The target is a bacterial protein of the SRPBCC family.

Target sequence: MPSYEVFIDIQAPPDLIWPVLSDVVAWPDWLPTVTSVQPLQGRSLKLGSRYTVKQPKLRPATWVVTELVPLQRFTWQAQSPGLLMVAEHSVEVNSATSSRARLRFSFTGLLGVPFSWLYRSITKSYLAQEATSLQRKVEDKA

Starting minibinder, 68 residues: MEEESKEEEEEFKKRAKAIIKKLIELDKNGEGLSDEEVEEFFYELYKKGNPRYFEIFIELYEEELAKQ

In silico complex, binder last:
């Protein structure tokens, strides 16, 4: 199962990171890798919530929340014929003033290998930009 | 490599288009991906491991999904 992963330390506790990370509808305001996030049920992140996400150079996809642990992590998945993409987002405490965010993106299913290979550069780039943008957004508020 | 032909590429494209249509049908019907032709196609594709054919397949796949 091909996957890509990024870690970034953010000088803030999870209480300051999670509201930024989990408000996915607001991502286009600070995240250059996301053009729009259209909720299909409602803004708030909930198990089973669906969002149509548009990103530069990528086909729009509908993501469904499959795991949600407030202040800690959420996972959402996008399915298309022969392909399942899984994006994991987590925040762990380092210290009273520092946390580590982890972003992981996986390509699974029959098309997982060719998609992972062909899109390796853009996937790595977007994950790095997402991590850096999250850090900046949170730390600039401090 | 000198005989890597447009003919081989065109034949691959024809097979790939048929497989993509099957994948879309299976996805619509909620069926698993247990189809003999689909399994054989991906087995051969991965056994060969040629990035050019990965690129061709993904391009055709994206084109077909854009029509949806």
């Amino acid at each position: 199962m091909p996957s890509y992963e990024v870690f970034i330390d953010i000088q803030a506790p999870p209480d300051l990171i999670w509201p930024v990370l989990s408000d996915v509808v607001a991502w286009p305001d600070w995240l250059p890798t996301v053009t729009s996030v259209q909720p299909l049920q409602g803004r708030s992140l909930k198990l089973g919530s669906r969002y149509t996400v548009k990103q530069p150079k990528l086909r729009p996809a509908t993501w469904v929340v499959t795991e949600l642990v407030p202040l800690q992590r959420f996972t959402w998945q996008a399915q298309s014929p022969g392909l399942l993409m899984v994006a994991e987002h987590s925040v762990e405490v380092n210290s009273a003033t520092s946390s580590r965010a982890r972003l992981r993106f996986s390509f699974t299913g029959l098309l997982g290998v060719p998609f992972s290979w062909l899109y390796r550069s853009i996937t790595k780039s977007y994950l790095a930009q997402e991590a850096t943008s999250l850090q900046r957004k949170v730390e600039d508020k401090a | 490599m000198e005989e890597e032909s447009k003919e081989e590429e065109e034949e691959f494209k024809k097979r790939a288009k048929a497989i993509i249509k099957k994948l879309i049908e299976l996805d619509k019907n909620g069926e698993g991906l247990s189809d003999e032709e689909v399994e054989e196609f991906f087995y051969e594709l991965y056994k060969k491991g040629n990035p050019r054919y990965f690129e061709i397949f993904i391009e055709l796949y994206e084109e077909e999904l854009a029509k949806q």

The site is largely hydrophobic. It combines helical target residues V113, P114, F115, W117, L118 and Y119 with strand residues S80 and L83 and loop residues R59, P81, G82, L110 and L111. All structures and binding effects here are computed, and none is measured.

Each variant edits the template, meaning the best binder so far. R59 and residues numbered above 68 belong to the target, and all others to the binder.

## Variant 1

Q: Binder D27 hydrogen-bonds to target Q79 and touches P81, L33 meets L110, and F54 meets P114. Do D27->E, L33->N and F54->Q raise or lower the predicted affinity?

A: They are predicted to lower it, so the template stays. E27 touches S80 and P81 without the Q79 bond, N33 keeps L110, and Q54 only grazes P114. Polar replacements may cover this greasy surface poorly.

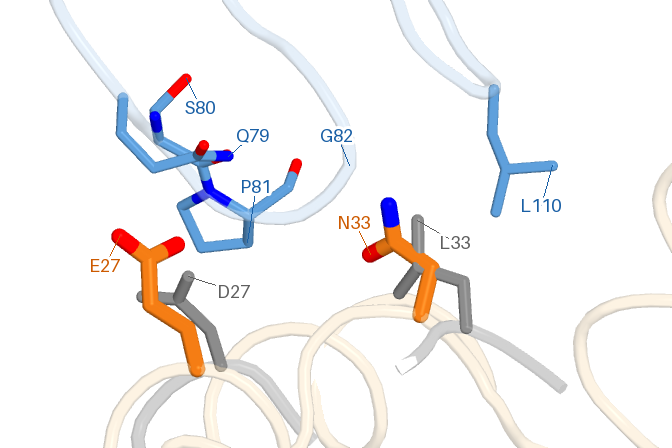
D27->E and L33->N near target Q79, P81 and L110, with old side chains gray, new ones orange and target residues blue. Each close-up shows one of several predicted models, with close polar atoms joined by dashes; the description keeps to bonds found in a majority of the models.

## Variant 2

Q: Binder L23 grazes target P81, G82 and L110, while D27 contacts Q79 and P81. With L23->I and D27->T, is predicted binding tighter or looser?

A: Looser, as modelled. I23 reaches L110 and L111, and T27 bonds to the G82 backbone instead of Q79. However, L110 loses its packing with binder L33 and F42 and its bond to Y46, which may outweigh the gains.

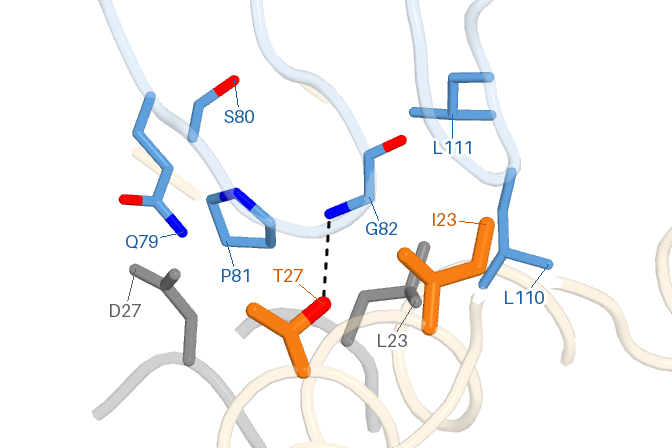
L23->I and D27->T near target P81, G82, L110 and L111.

## Variant 3

Q: Binder Y46 bonds to the target's L110 backbone and touches V113 and P114, while L65 rests on R59 and P81. Do Y46->H and L65->Q weaken or strengthen the modelled grip?

A: They weaken it greatly in the prediction, which finds no reliable pose. Lost hydrophobic surface at either position could be responsible.

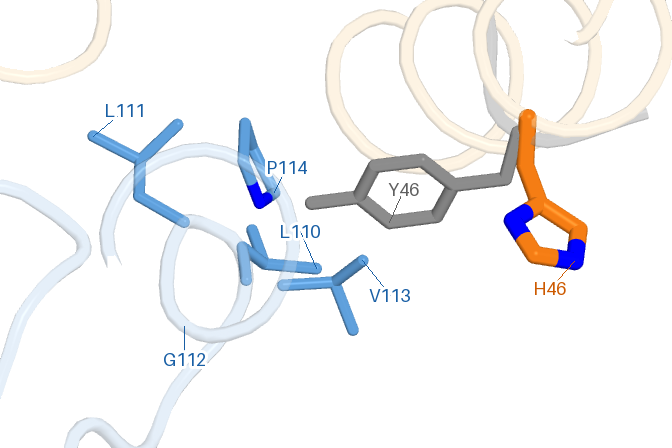
Y46->H laid onto the template's pose, near target L110, V113 and P114.

## Variant 4

Q: Binder P51 lies against target W117, and F54 against P114. Is affinity expected to rise or fall with P51->F and F54->V?

A: It is expected to fall sharply, and the binder's placement becomes uncertain. Redistributing bulk at the start of helix 3 may spoil its fit against the target helix.

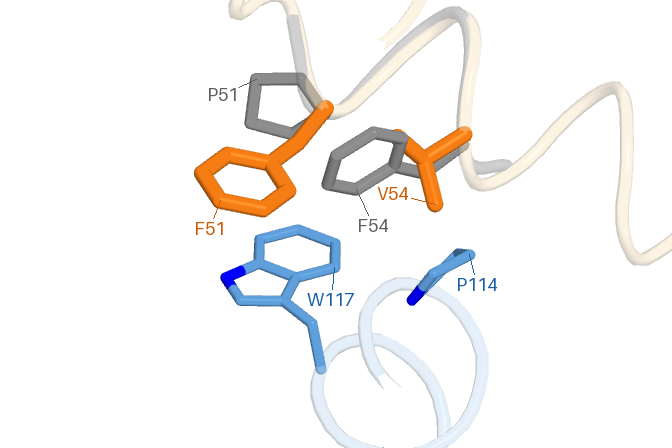
P51->F and F54->V laid onto the template's pose, near target P114 and W117.

## Variant 5

Q: Binder L23 skims the target, while E62 forms a salt bridge with R59 and a hydrogen bond with Y119. Should we expect tighter or looser binding from L23->I and E62->F?

A: Looser binding is expected. I23 meets P81 and L111, and F62 meets R59 and F115. Phenylalanine cannot replace glutamate's polar links, a plausible cost, though binder D27 also loses its Q79 bond.

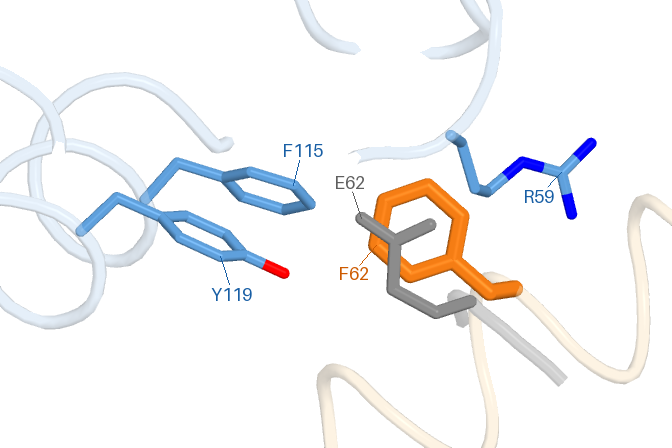
E62->F near target R59, F115 and Y119.

## Variant 6

Q: Binder L23 makes only glancing contacts, F42 touches target L110 and L111, and I58 sits among P114, F115, L118 and Y119. What do L23->I, F42->V and I58->V do to the predicted grip?

A: The predicted grip strengthens, and this becomes the template. I23 meets P81 and L111, V42 keeps L110, and V58 keeps its partners, although D27 loses its Q79 bond. Since I23 also appeared in losing variants, its value may depend on the smaller side chains accompanying it.

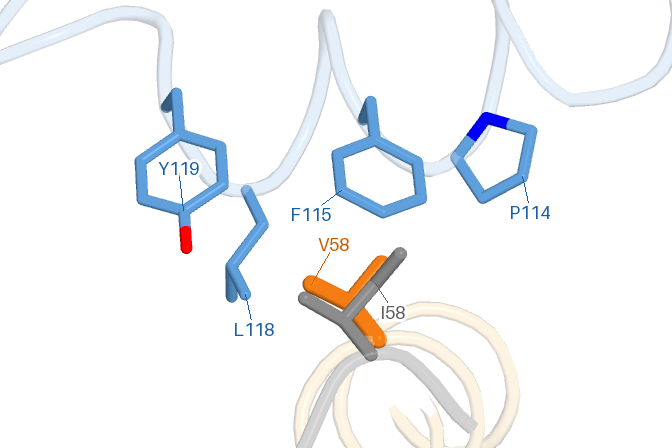
I58->V near target P114, F115, L118 and Y119.

## Variant 7

Q: Binder Y46 bonds to the target backbone at L110 and V113. Y61 bonds to S80 and the P81 backbone while touching P81, L111 and F115. Are Y46->I and Y61->L predicted to add or cost affinity?

A: They are predicted to cost a great deal, with no dependable pose emerging. Both edits remove an aromatic ring and a bonding hydroxyl, so either could be responsible.

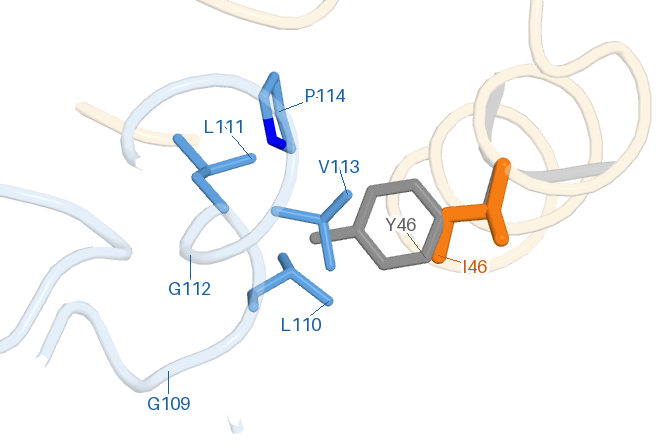
Y46->I laid onto the template's pose, near target L110, V113 and P114.

## Variant 8

Q: Binder L33 touches target L110, and Y61 nestles among P81, L111 and F115. Do L33->Q and Y61->E tighten or loosen computed binding?

A: Computed binding is far looser, and the pose is unresolved. Burying a charge among hydrophobic residues is probably costly, and Q33 may contribute.

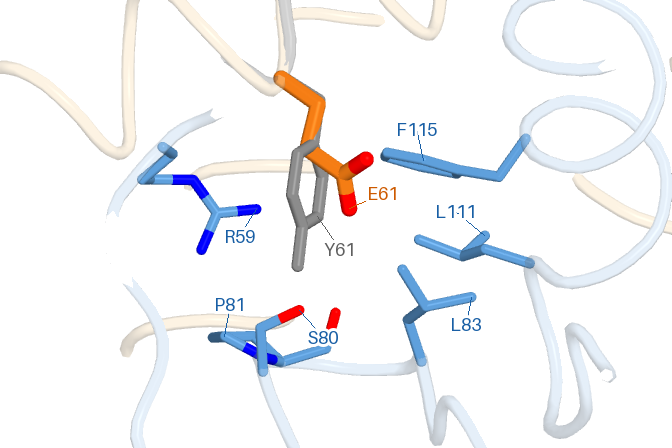
Y61->E laid onto the template's pose, near target S80, P81, L111 and F115.

## Variant 9

Q: Binder P51 meets target W117, V58 rests on the target helix, and Y61 bonds to S80 and P81. Is the modelled grip weaker or stronger with P51->Q, V58->A and Y61->K?

A: Much weaker, as modelled, with no trustworthy placement. Together the edits probably strip too much nonpolar surface from helix 3.

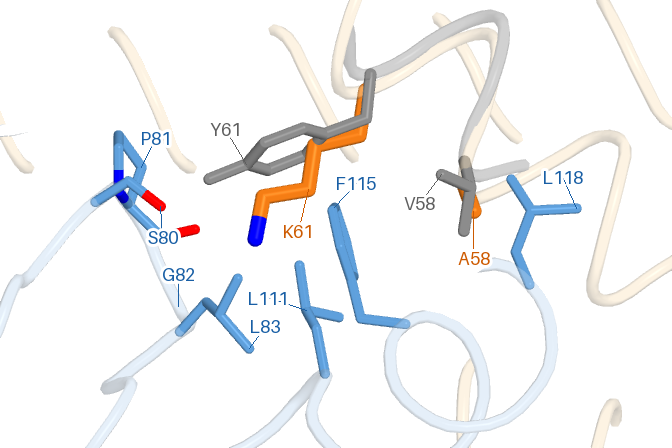
Y61->K and V58->A laid onto the template's pose, near target P81, L111, F115 and L118.

## Variant 10

Q: Binder D27 touches target P81, and L33 touches L110. Is a variant with D27->E and L33->I expected to gain or lose affinity?

A: It is expected to lose affinity. Both contacts persist, and E27 adds a bond to the G82 backbone, so the contacts do not explain the loss.

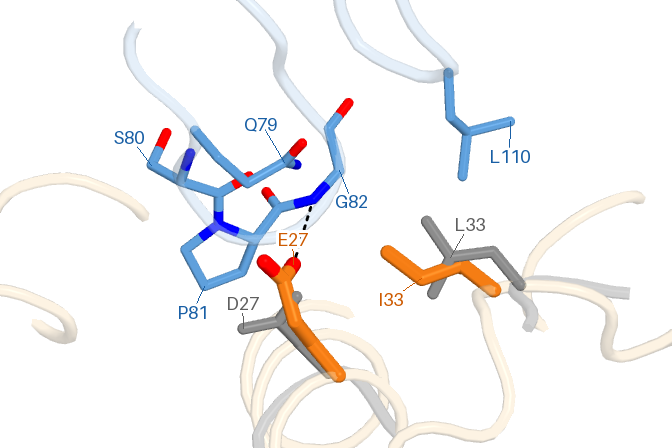
D27->E and L33->I near target P81, G82 and L110.

## Variant 11

Q: Binder V38 brushes target L110, V42 presses on it, and L65 meets R59 and P81. Is tighter or looser binding predicted for V38->T, V42->I and L65->F?

A: Far looser binding is predicted. T38 and I42 contact L110 as before, and F65 adds S80. But I23 loses L111, L33 loses L110, and Y46 loses its L110 bond, suggesting that added bulk shifts the binder.

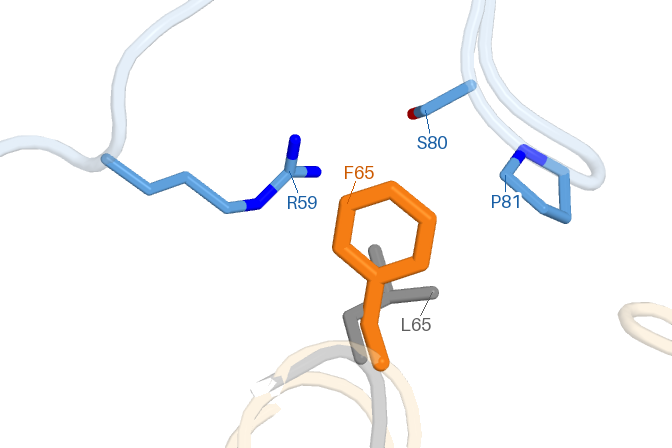
L65->F near target R59, S80 and P81.

## Variant 12

Q: Binder P51 touches target W117, while E62 pairs with R59 and Y119. Do P51->E and E62->Q weaken or strengthen the expected grip?

A: The expected grip weakens. E51 adds a hydrogen bond to W117, and Q62 keeps the Y119 bond but loses the salt bridge. The new bond may not repay the lost charge pairing.

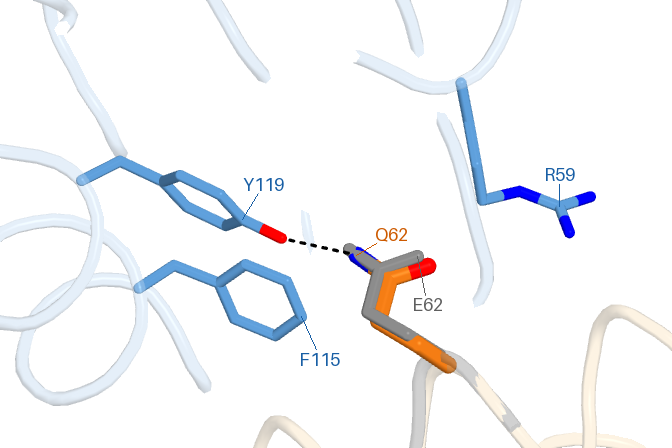
E62->Q near target R59, F115 and Y119.

## Variant 13

Q: Binder I24 meets target P81, while Y46 bonds to the target backbone and covers V113 and P114. Which way does computed affinity move with I24->F and Y46->I?

A: Computed affinity rises, and both edits enter the template. F24 rests on P81, I46 covers V113 and P114, and V42 gains L111, though L65 leaves P81. Aromatic rings sit well against proline, which may help. Y46's bonds appear dispensable here, casting suspicion on Y61->L in variant 7.

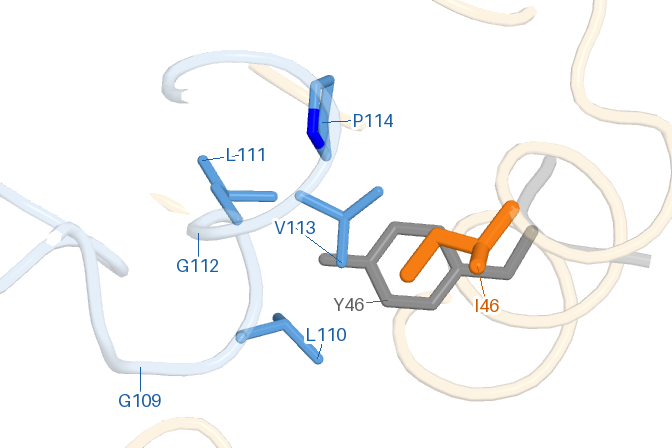
Y46->I near target L110, V113 and P114.

## Variant 14

Q: Binder D27 touches target P81, F57 touches L111, and Y61 spans S80, P81, L111 and F115. With D27->S, F57->I and Y61->Q, is modelled binding tighter or looser?

A: Modelled binding is much looser, without a convincing pose. Removing both rings beside L111 probably leaves a gap.

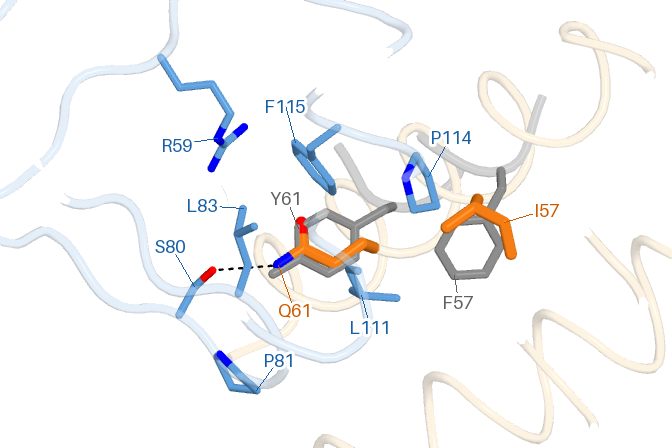
Y61->Q and F57->I near target S80, P81, L111 and F115.

## Variant 15

Q: Binder L33 meets target G82 and L110, V42 meets L110 and L111, and Y61 bonds to S80 and P81. How does the predicted grip respond to L33->A, V42->N and Y61->L?

A: It is predicted to weaken severely, and no clear pose emerges. Every Y61 replacement so far shares this result, suggesting an anchoring role, although none is tested alone.

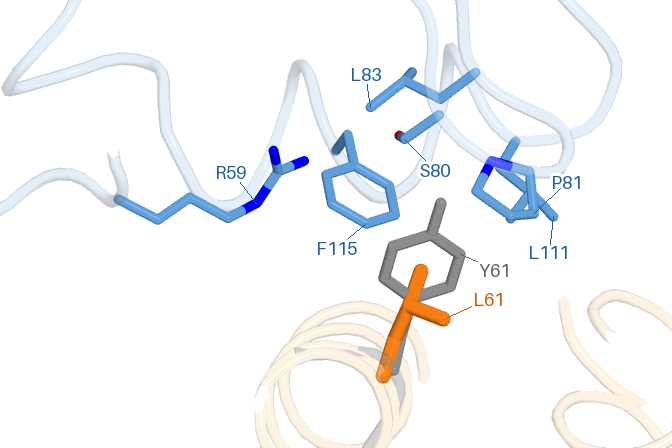
Y61->L laid onto the template's pose, near target S80, P81, L111 and F115.

## Variant 16

Q: Binder V38 grazes target L110, E62 pairs with R59 and Y119, and L65 leans on R59. Does predicted affinity rise or fall with V38->A, E62->Q and L65->V?

A: Predicted affinity falls greatly. A38 still grazes L110, Q62 keeps only a hydrogen bond to R59, V65 makes no lasting contact, and V42 loses L111. A poorer hold on R59 is a plausible cause.

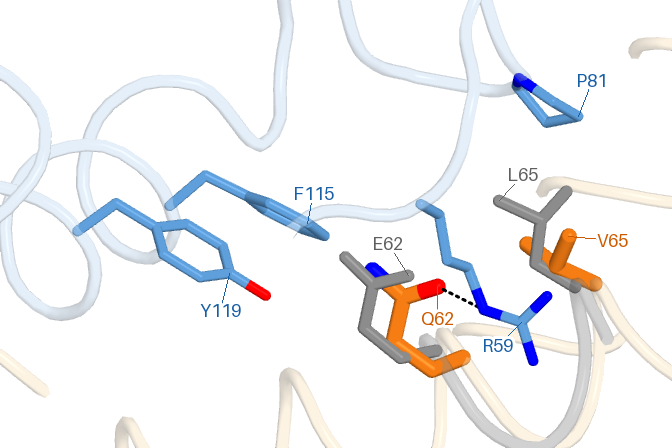
E62->Q and L65->V near target R59, P81 and Y119.

## Variant 17

Q: Binder D27 touches target P81, while E39 has no consistent target contact. Should we expect tighter or looser binding from D27->T and E39->L?

A: Tighter binding is expected, and both edits are kept. T27 stays on P81, and L39 reaches L110. That added hydrophobic contact may explain the gain, since T27 also appeared in a losing variant, but neither edit is isolated.

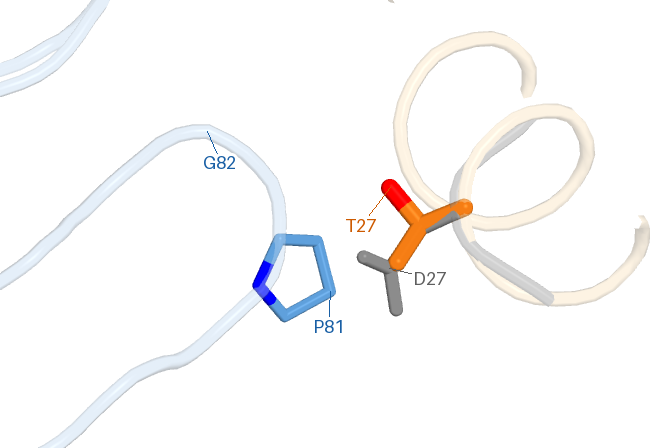
D27->T near target P81 and G82.

## What the target wants

Variant 17 is the best design overall, predicted to bind far better than the start, with a confidently modelled interface. It carries L23->I, I24->F, D27->T, E39->L, F42->V, Y46->I and I58->V.

Final sequence: MEEESKEEEEEFKKRAKAIIKKIFELTKNGEGLSDEEVLEFVYELIKKGNPRYFEIFVELYEEELAKQ

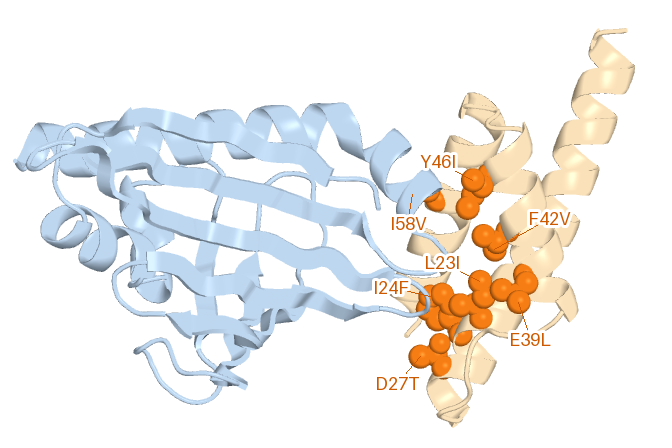
The final complex, with the target pale blue, the binder pale orange and side chains that differ from the start as orange spheres.

The predictions favor well-fitted hydrophobic cover. Binder I23, F24 and the small T27 surround target P81, while L33, L39, V42 and F57 cover L110 and L111. Against the target helix, they favor compact nonpolar residues at binder positions 46, 51 and 58 and an aromatic ring at 54.

They also favor keeping binder Y61, with its ring and its bonds to S80 and P81, an acidic E62 facing R59 and Y119, and leucine at 65. Although these lessons come from combined edits, the predictions argue against replacing Y61, neutralizing E62, resizing L65 or trading hydrophobic packing for polar side chains.